Substitutions in a minibinder against a PsbP C-terminal domain-containing protein

The binder covers a surface made mostly of loops, with short pieces of strand and helix, on a PsbP C-terminal domain-containing protein from core chlorophytes. Nonpolar and charged side chains lie side by side there. All structures here are predicted, and each binding outcome is computed from the modelled interface rather than measured.

Target sequence: MLSAAAVLLATATQQQGVRAQEEPPVIDAAATPQLQPPPPPPPPPAPAGVPMKSLSDDILAYTFEYPTATASGKQLPMVLSRRPERYSSAAPLTADARQRIVCELADLMDSVTVSLTVGPPSAFLAKSSPDQWNARQVAEQVLIDRSTGRMTTGQRVSLNSVEEASVQRGEDGTLYFFFEHVAQGSPTMRTIARETYRHALAVTAVRPGENGTPFLYTLNMSCPQDLWEDAQGGFARGVASFKLLQPGPNYVAPDKQPWRFF

Starting binder, 88 residues: MKKTKEEIKEILEKAKEEFKKDFDPEELAKFLAENFPGPEYAAFMNFLLDPENLEYYRNFVEAGREAGYSDEEIVDKFLEAIEDVLLQ

Computed backbone of the complex, before any changes:
């Protein structure tokens, strides 16, 4: 059976560099594939030797892994930050959507960021059930809400492009929307274009809040474009590892008593 | 009174020379607060001096050292980000 993880694993291997340049990686994002990504070969094993660390949160009930080095062995000094969301960066890009950064890790030295955001669907997505959502449309709507999100540079994103998108359903019925995107921020006098031209893998999981509204949990892993070939394997493992956990005793639904900042 | 771009760059160059060895984020924040007095900079200097933010900066320094970066490289990256805020 083909899965979104299998497609992302293929894109995370050496074929990523070739495919990421020009081709939309998978057309199945435009619709449920007509052959449903026809029973695929099993995904290749994730590359060995990329060290990862785990992060779990029992309040919003999720877990993921993130890389601490690249495929070439470059160490990524990733540090968990307290959600440093400034007032201006919290402004929604659409009138209907509010996304909160609930977890953020940064390697300031290499401009690598890993973040998790949680929020309701945009007005566009809210018109239909998540079972009917197109993966590319999910990616585009999520990226609109995230275009003011930045970690280290304060730059506004001036361009986003979804390179590929797909969807899979986990064993517990949770929908996971995988997408790859490229973004261009505005360079400053000190910030070279390298650091503002970014490549990312992301995954959006959907879980209803207390009132039944389908909330979007988006894990995003990004780096400067010129680090992408070396970083993409770890990012692919990271987004593949993302899971919404069964709510435990400490779980607080995202629509209950606002998660106000940081 | 706000400093000119040239004055800001001069202070940051002094900071780089002072802290390129044995970099301590708290001492850098104190240096910057002394050189950027007045209400125009107070909110940012108080942000840099906040104990929770200083702990975060120390963690970045330790992680950078463990990854093999020199103190000069680490402080240069910090000052780059600080300059972006001060000039915008």
């Amino acid at each position: 059976m083909l899965s979104a993880a299998a497609v992302l694993l293929a894109t995370a291997t050496q074929q990523q560099g070739v495919r990421a340049q020009e081709e939309p990686p998978v057309i199945d994002a435009a619709a449920t594939p007509q052959l449903q990504p026809p029973p695929p070969p099993p995904p290749p094993p994730a590359p060995a030797g990329v060290p990862m660390k785990s992060l779990s949160d029992d309040i919003l009930a999720y877990t993921f892994e993130y890389p601490t080095a690249t495929a070439s062995g470059k160490q990524l000094p990733m540090v968990l930050s307290r959600r440093p969301e400034r007032y201006s960066s919290a402004a929604p890009l659409t009138a209907d959507a509010r996304q909160r950064i609930v977890c953020e890790l940064a390697d300031l030295m290499d401009s690598v960021t890993v973040s998790l955001t949680v929020g309701p669907p945009s007005a566009f997505l809210a018109k239909s059930s998540p079972d009917q959502w197109n993966a590319r449309q999910v990616a585009e709507q999520v990226l609109i809400d995230r275009s003011t999100g930045r970690m280290t540079t304060g730059q506004r994103v001036s361009l986003n492009s979804v390179e590929e998108a797909s969807v899979q359903r986990g064993e517990d019925g949770t929908l996971y929307f995988f997408f790859e995107h490229v973004a261009q921020g505005s360079p400053t006098m000190r910030t070279i274009a390298r650091e503002t031209y970014r490549h990312a893998l992301a995954v959006t999981a959907v879980r209803p809040g207390e009132n039944g509204t389908p909330f979007l949990y988006t894990l995003n892993m990004s780096c400067p474009q010129d680090l992408w070939e070396d970083a993409q394997g770890g990012f692919a493992r990271g987004v593949a590892s993302f899971k919404l956990l069964q709510p435990g005793p400490n779980y607080v639904a995202p629509d209950k008593q606002p998660w106000r900042f940081f | 009174m706000k400093k000119t771009k040239e004055e800001i760059k001069e202070i940051l160059e002094k900071a780089k020379e002072e802290f390129k060895k044995d970099f301590d984020p708290e001492e850098l924040a104190k240096f910057l607060a002394e050189n950027f007095p007045g209400p125009e900079y107070a909110a940012f200097m108080n942000f840099l001096l906040d104990p929770e933010n200083l702990e975060y900066y120390r963690n970045f320094v330790e992680a950078g050292r463990e990854a093999g970066y020199s103190d000069e490289e680490i402080v240069d990256k910090f000052l780059e980000a600080i300059e972006d805020v001060l000039l915008q």

Substitutions are always in the binder. Each variant is made from, and compared with, the parent sequence, meaning the best design so far.

1. The first variant carries E73→F, E80→R and D84→H in helix 5. E73 and D84 graze target M109 and R190, respectively, while E80 lies near the like-charged target E195. According to the model, these substitutions likely diminish binding greatly. No reliable placement emerges. Removing a charge repulsion looks helpful, but the existing contacts do not explain the loss.

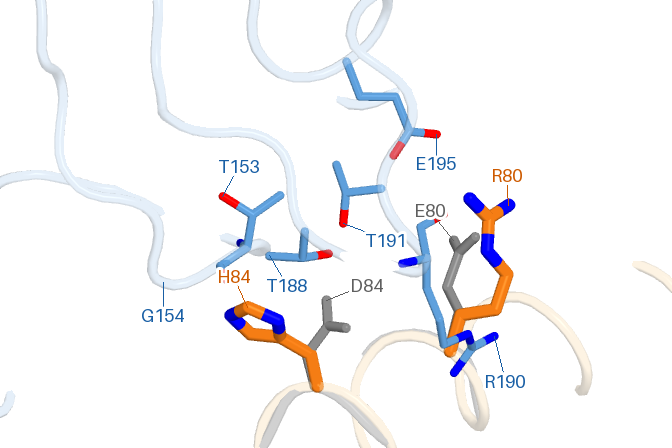
D84→H and E80→R overlaid on the parent pose near target R190 and E195, with old side chains gray, new ones orange and target residues blue. Dashes in these pictures mark polar contacts in a single prediction; the text counts only contacts that most of the models share.

2. Y69→R, K77→I and E80→W are made together. Y69 hydrogen-bonds to target K74 and D110 and rests against P77 and M109. K77 lies along target L108 and M109 and forms a salt bridge with E195, close to E80. Edited this way, the binder is expected to bind much less strongly. Its position becomes uncertain, plausibly because both the tyrosine's contacts and the lysine's charge pairing are removed.

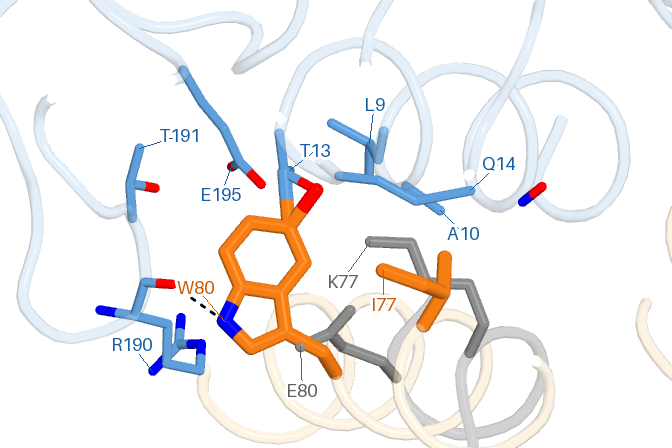
K77→I and E80→W, shown with target residues including R190, T191 and E195.

3. This variant combines Y56→L, A63→L and Y69→T. Y56 contacts target V79 and S81, A63 meets P77, and Y69 reaches K74, P77, M109 and D110. Predicted affinity is sharply reduced. The model cannot settle on a complex. Smaller side chains may fail to cover what the tyrosines did, and leucine may crowd target P77.

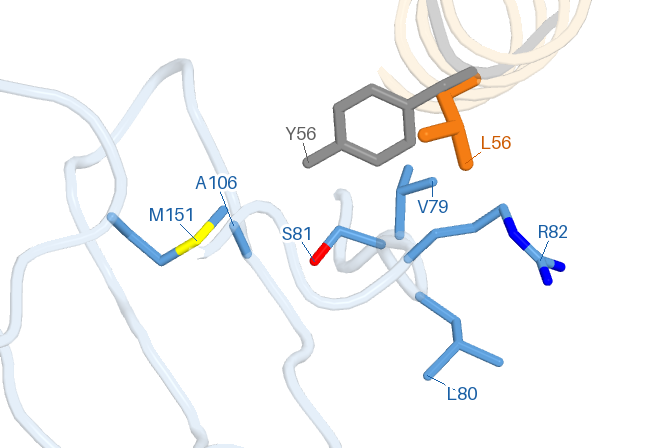
Y56→L overlaid on the parent pose beside target V79, L80 and S81.

4. The substitutions are L48→I, A63→S and A67→Q. L48 has no persistent target contact, and both alanines sit against target P77. Compared with the parent sequence, this variant is predicted to have lower affinity. It adopts a different pose, with I48 still uninvolved and S63 only brushing the target. Q67 touches target P77 and hydrogen-bonds to D107, D110 and the Q75 backbone. These added bonds may not repay the disturbed nonpolar fit.

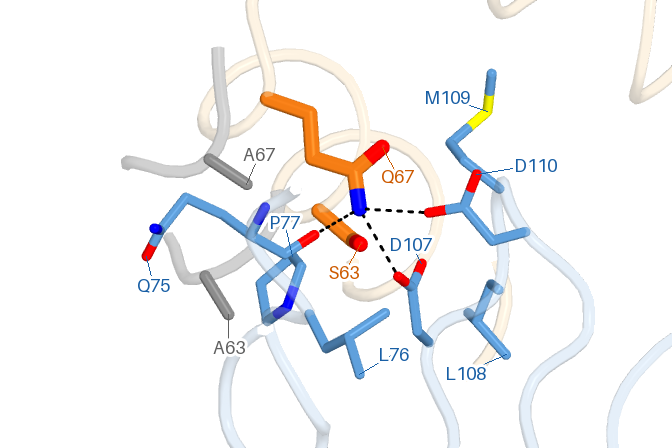
A67→Q and A63→S near target Q75, P77, D107 and D110.

5. K5→E, A63→S and K77→F change a helix 1 residue without lasting target contact, the alanine at target P77, and the lysine paired with target E195. The model suggests that binding is likely much weaker. It finds no dependable pose. Phenylalanine could supply nonpolar surface for target L108 and M109 but cannot form the salt bridge, which is one possible cause.

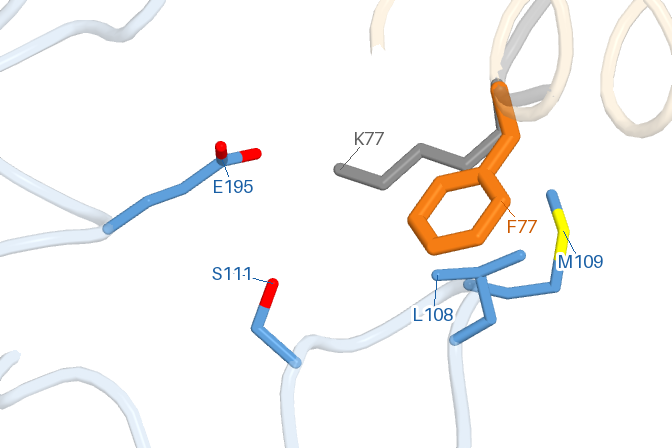
K77→F overlaid on the parent pose near target L108, M109 and E195.

6. M45→I alters a helix 3 residue that makes no sustained target contact. With this substitution, the binder is expected to bind about as strongly as before. I45 also stays out of the interface, which probably explains the indifference, although binder D84 now rests on target R190. The substitution is not kept.

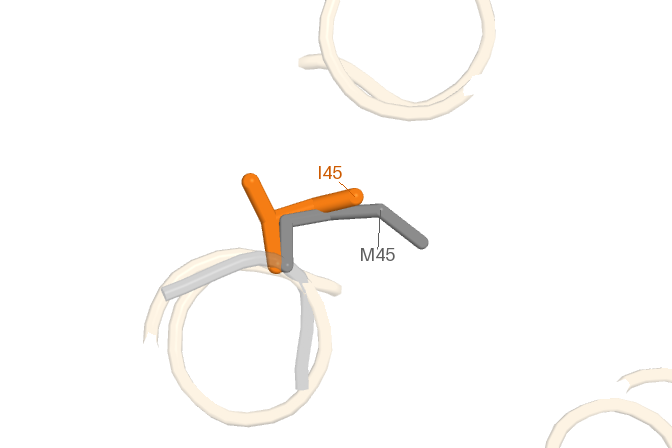
M45→I with the old binder overlaid on the new pose, and no target residue close enough to draw.

7. F60→Q, A63→D and D84→S come together. F60 lies against target V79 and L108, A63 meets P77, and D84 skims R190. Computed affinity falls steeply. No trustworthy arrangement is found. An amide and a carboxylate facing nonpolar side chains would shed water with little in return, a likely contributor.

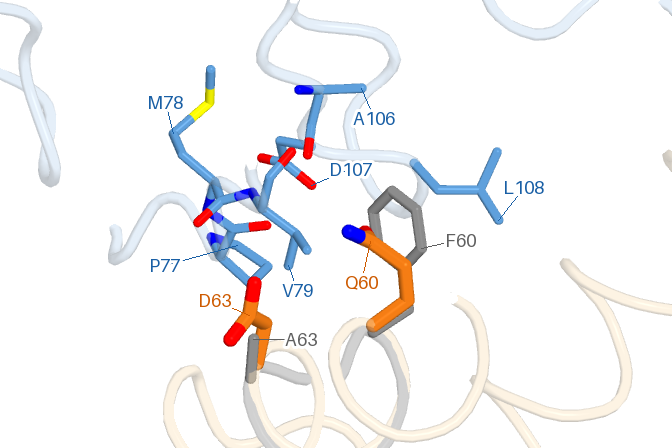
F60→Q and A63→D overlaid on the parent pose near target P77, V79 and L108.

8. This variant has K5→Y, A63→P and K77→L. K5 lacks a regular target partner, A63 touches target P77, and K77 contacts L108, M109 and E195. Relative to the parent sequence, it is predicted to lose much of its affinity. The complex is poorly defined. Proline may disrupt helix 4, and leucine cannot pair with target E195.

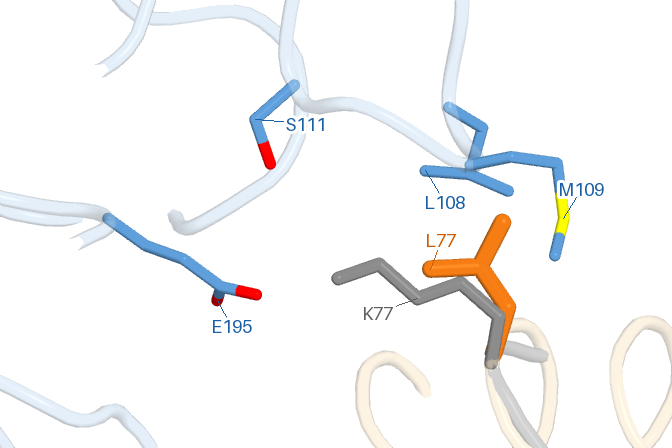
K77→L overlaid on the parent pose near target L108, M109 and E195.

9. The substitutions are F47→Y in helix 3 and Y57→E and N59→E in helix 4. Neither aromatic residue holds a target contact, and N59 just reaches target V79. From what the model says, the combination likely enhances binding. The pose shifts: Y47 settles against target M189, E57 grazes M189, and E59 grazes V79 and L80, while binder K77 leaves target L108. Covering the methionine may help, as may adding negative charge to a binder facing several arginines, but the effects are not separated. This variant becomes the parent sequence.

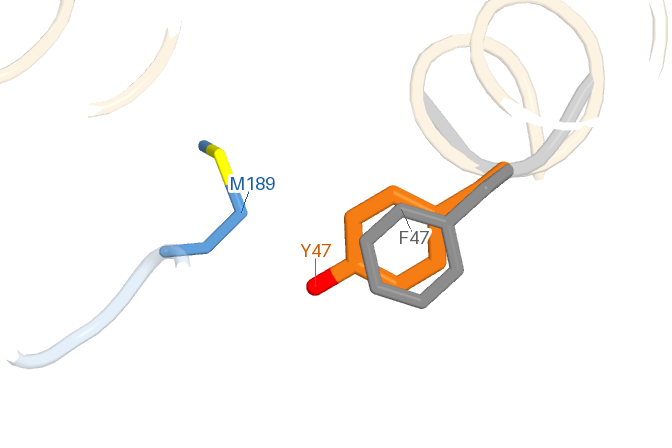
F47→Y beside target M189, with the old binder overlaid on the new pose.

10. F60→L replaces a ring that now contacts target V79, A106 and L108. Edited at this position alone, the binder is expected to bind more strongly. L60 keeps those partners and adds target R190 as the pose shifts again. Binder L48 reaches target M189, Y56 hydrogen-bonds to the V79 backbone, and E57 forms a salt bridge with R190. Binder A63 loosens from target P77, and Y69 loses its bond to D110. A smaller, still nonpolar side chain probably lets helix 4 seat better. This variant is the new parent sequence.

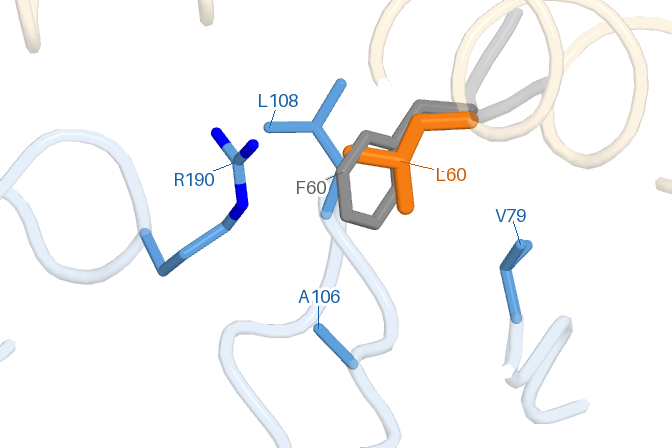
F60→L among target V79, A106, L108 and R190.

11. E57→Q, A63→L and K77→E are combined. E57 pairs with target R190, and A63 lightly touches P77 and V79. K77 pairs with target E195, contacts L108, M109 and I192, and hydrogen-bonds to the L108 and M109 backbone. Modelled affinity is greatly reduced. No convincing pose remains. The charge changes offer a likely reason, since they remove both salt bridges and put an acid near target E195.

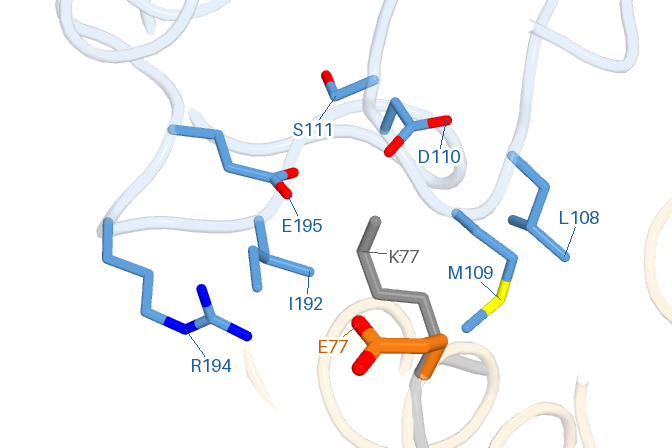
K77→E overlaid on the parent pose near target L108, M109, I192 and E195.

12. This variant carries Y56→I, L60→Q and A81→Y. Y56 lies along target V79, L80 and S81 and hydrogen-bonds to the V79 and A106 backbone. L60 contacts target V79, A106, L108 and R190, and A81 meets M189. Against the parent sequence, a large drop in affinity is predicted. In a shifted pose, I56 retains only target S81, Q60 retains only V79, and Y81 merely brushes T153. Binder F44 and L48 leave target M189, and E52 leaves R83. Eroded nonpolar contact and lost backbone bonds probably outweigh the recovered contacts of binder A63 with target P77 and Y69 with D110.

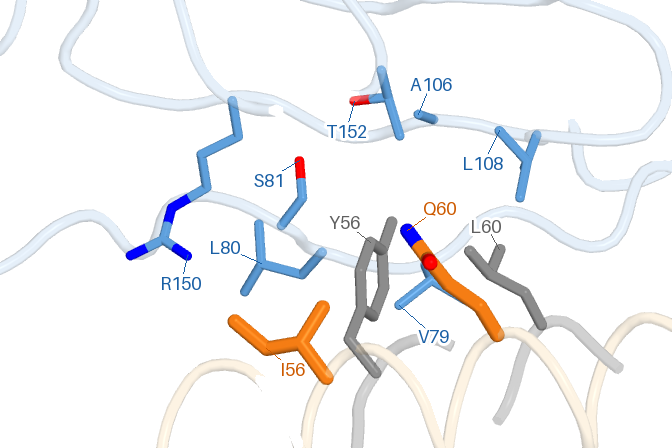
Y56→I and L60→Q near target V79, S81, A106 and L108.

13. The substitutions are G64→A, F78→I and L87→N. F78 contacts target L108 and M189, whereas G64 and L87 have no stable target partners. The model indicates that binding is likely enhanced. A64 now meets target M109, I78 keeps L108 alone, and N87 remains uninvolved. Binder Y69 regains its bond to target D110, while E55 and K77 lose side-by-side contact with R82 and L108, respectively. Alanine may fill a small gap and stabilize helix 4, though its share of the gain is not isolated. All three substitutions enter the parent sequence.

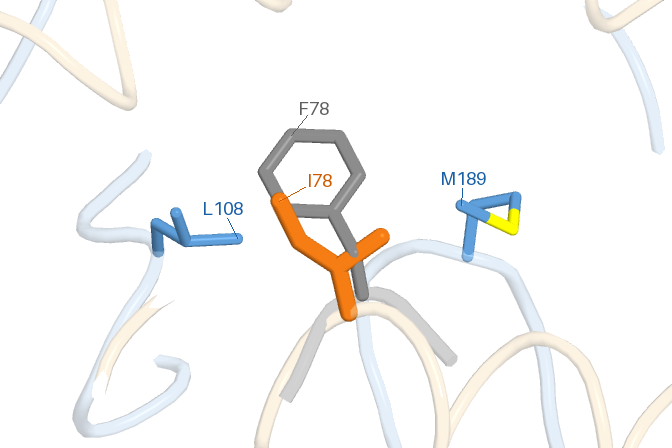
F78→I beside target L108 and M189.

14. A64→V enlarges the side chain touching target M109. So edited, the binder is expected to bind about as strongly as its parent. V64 adds target P77 and L108, but binder Y47 loses target M189, L60 loses R190, and Y69 loses its bond to D110. Local gains appear to be offset elsewhere, and alanine is retained.

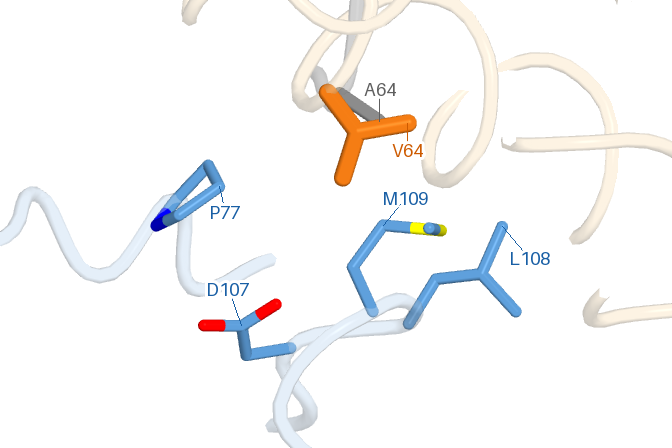
A64→V near target P77, L108 and M109.

The best design overall is variant 13, which carries F47→Y, Y57→E, N59→E, F60→L, G64→A, F78→I and L87→N. Its interface is modelled confidently, and its predicted binding is far better than that of the starting binder.

Final sequence: MKKTKEEIKEILEKAKEEFKKDFDPEELAKFLAENFPGPEYAAFMNYLLDPENLEYERELVEAAREAGYSDEEIVDKILEAIEDVLNQ

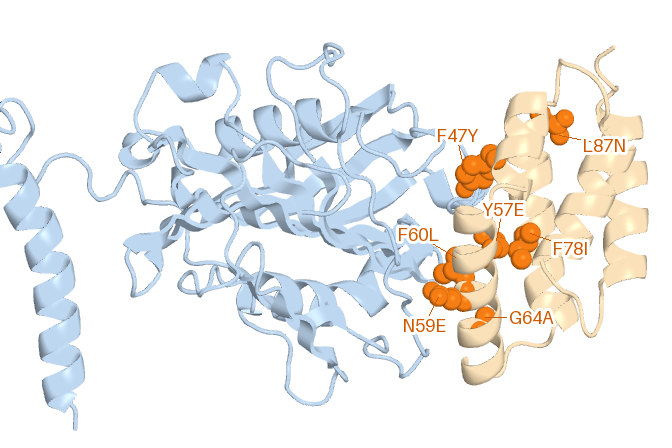
The final complex, with the target pale blue, the binder pale orange and side chains that differ from the start as orange spheres.

The predictions favor a binder that covers this target's nonpolar side chains with a close fit. At binder position 60, facing target V79, A106 and L108, leucine is preferred to phenylalanine, the only gain traced to a single substitution. Target M109 is covered by binder A64, Y69, I74 and K77, with no predicted advantage from valine at 64, and target L108 also meets I78. Target M189 is surrounded by binder F44, Y47, L48, A81 and I82.

Around these patches, the favored design supplies complementary charges and hydrogen bonds. Binder K77 pairs with target E195, while E52, E57, E59 and E80 pair with target R83, R190, R82 and R194, respectively. Tyrosines at binder positions 56 and 69 combine ring contact with bonds to the target's V79 and A106 backbone and to D110.

The predictions argue against replacing binder K77 with a nonpolar or acidic residue, shrinking either of those tyrosines, placing glutamine at 60, or exchanging the small A63 for a bulky, polar or helix-breaking residue. Each of these changes appears only alongside others, so the cautions are inferences from combinations.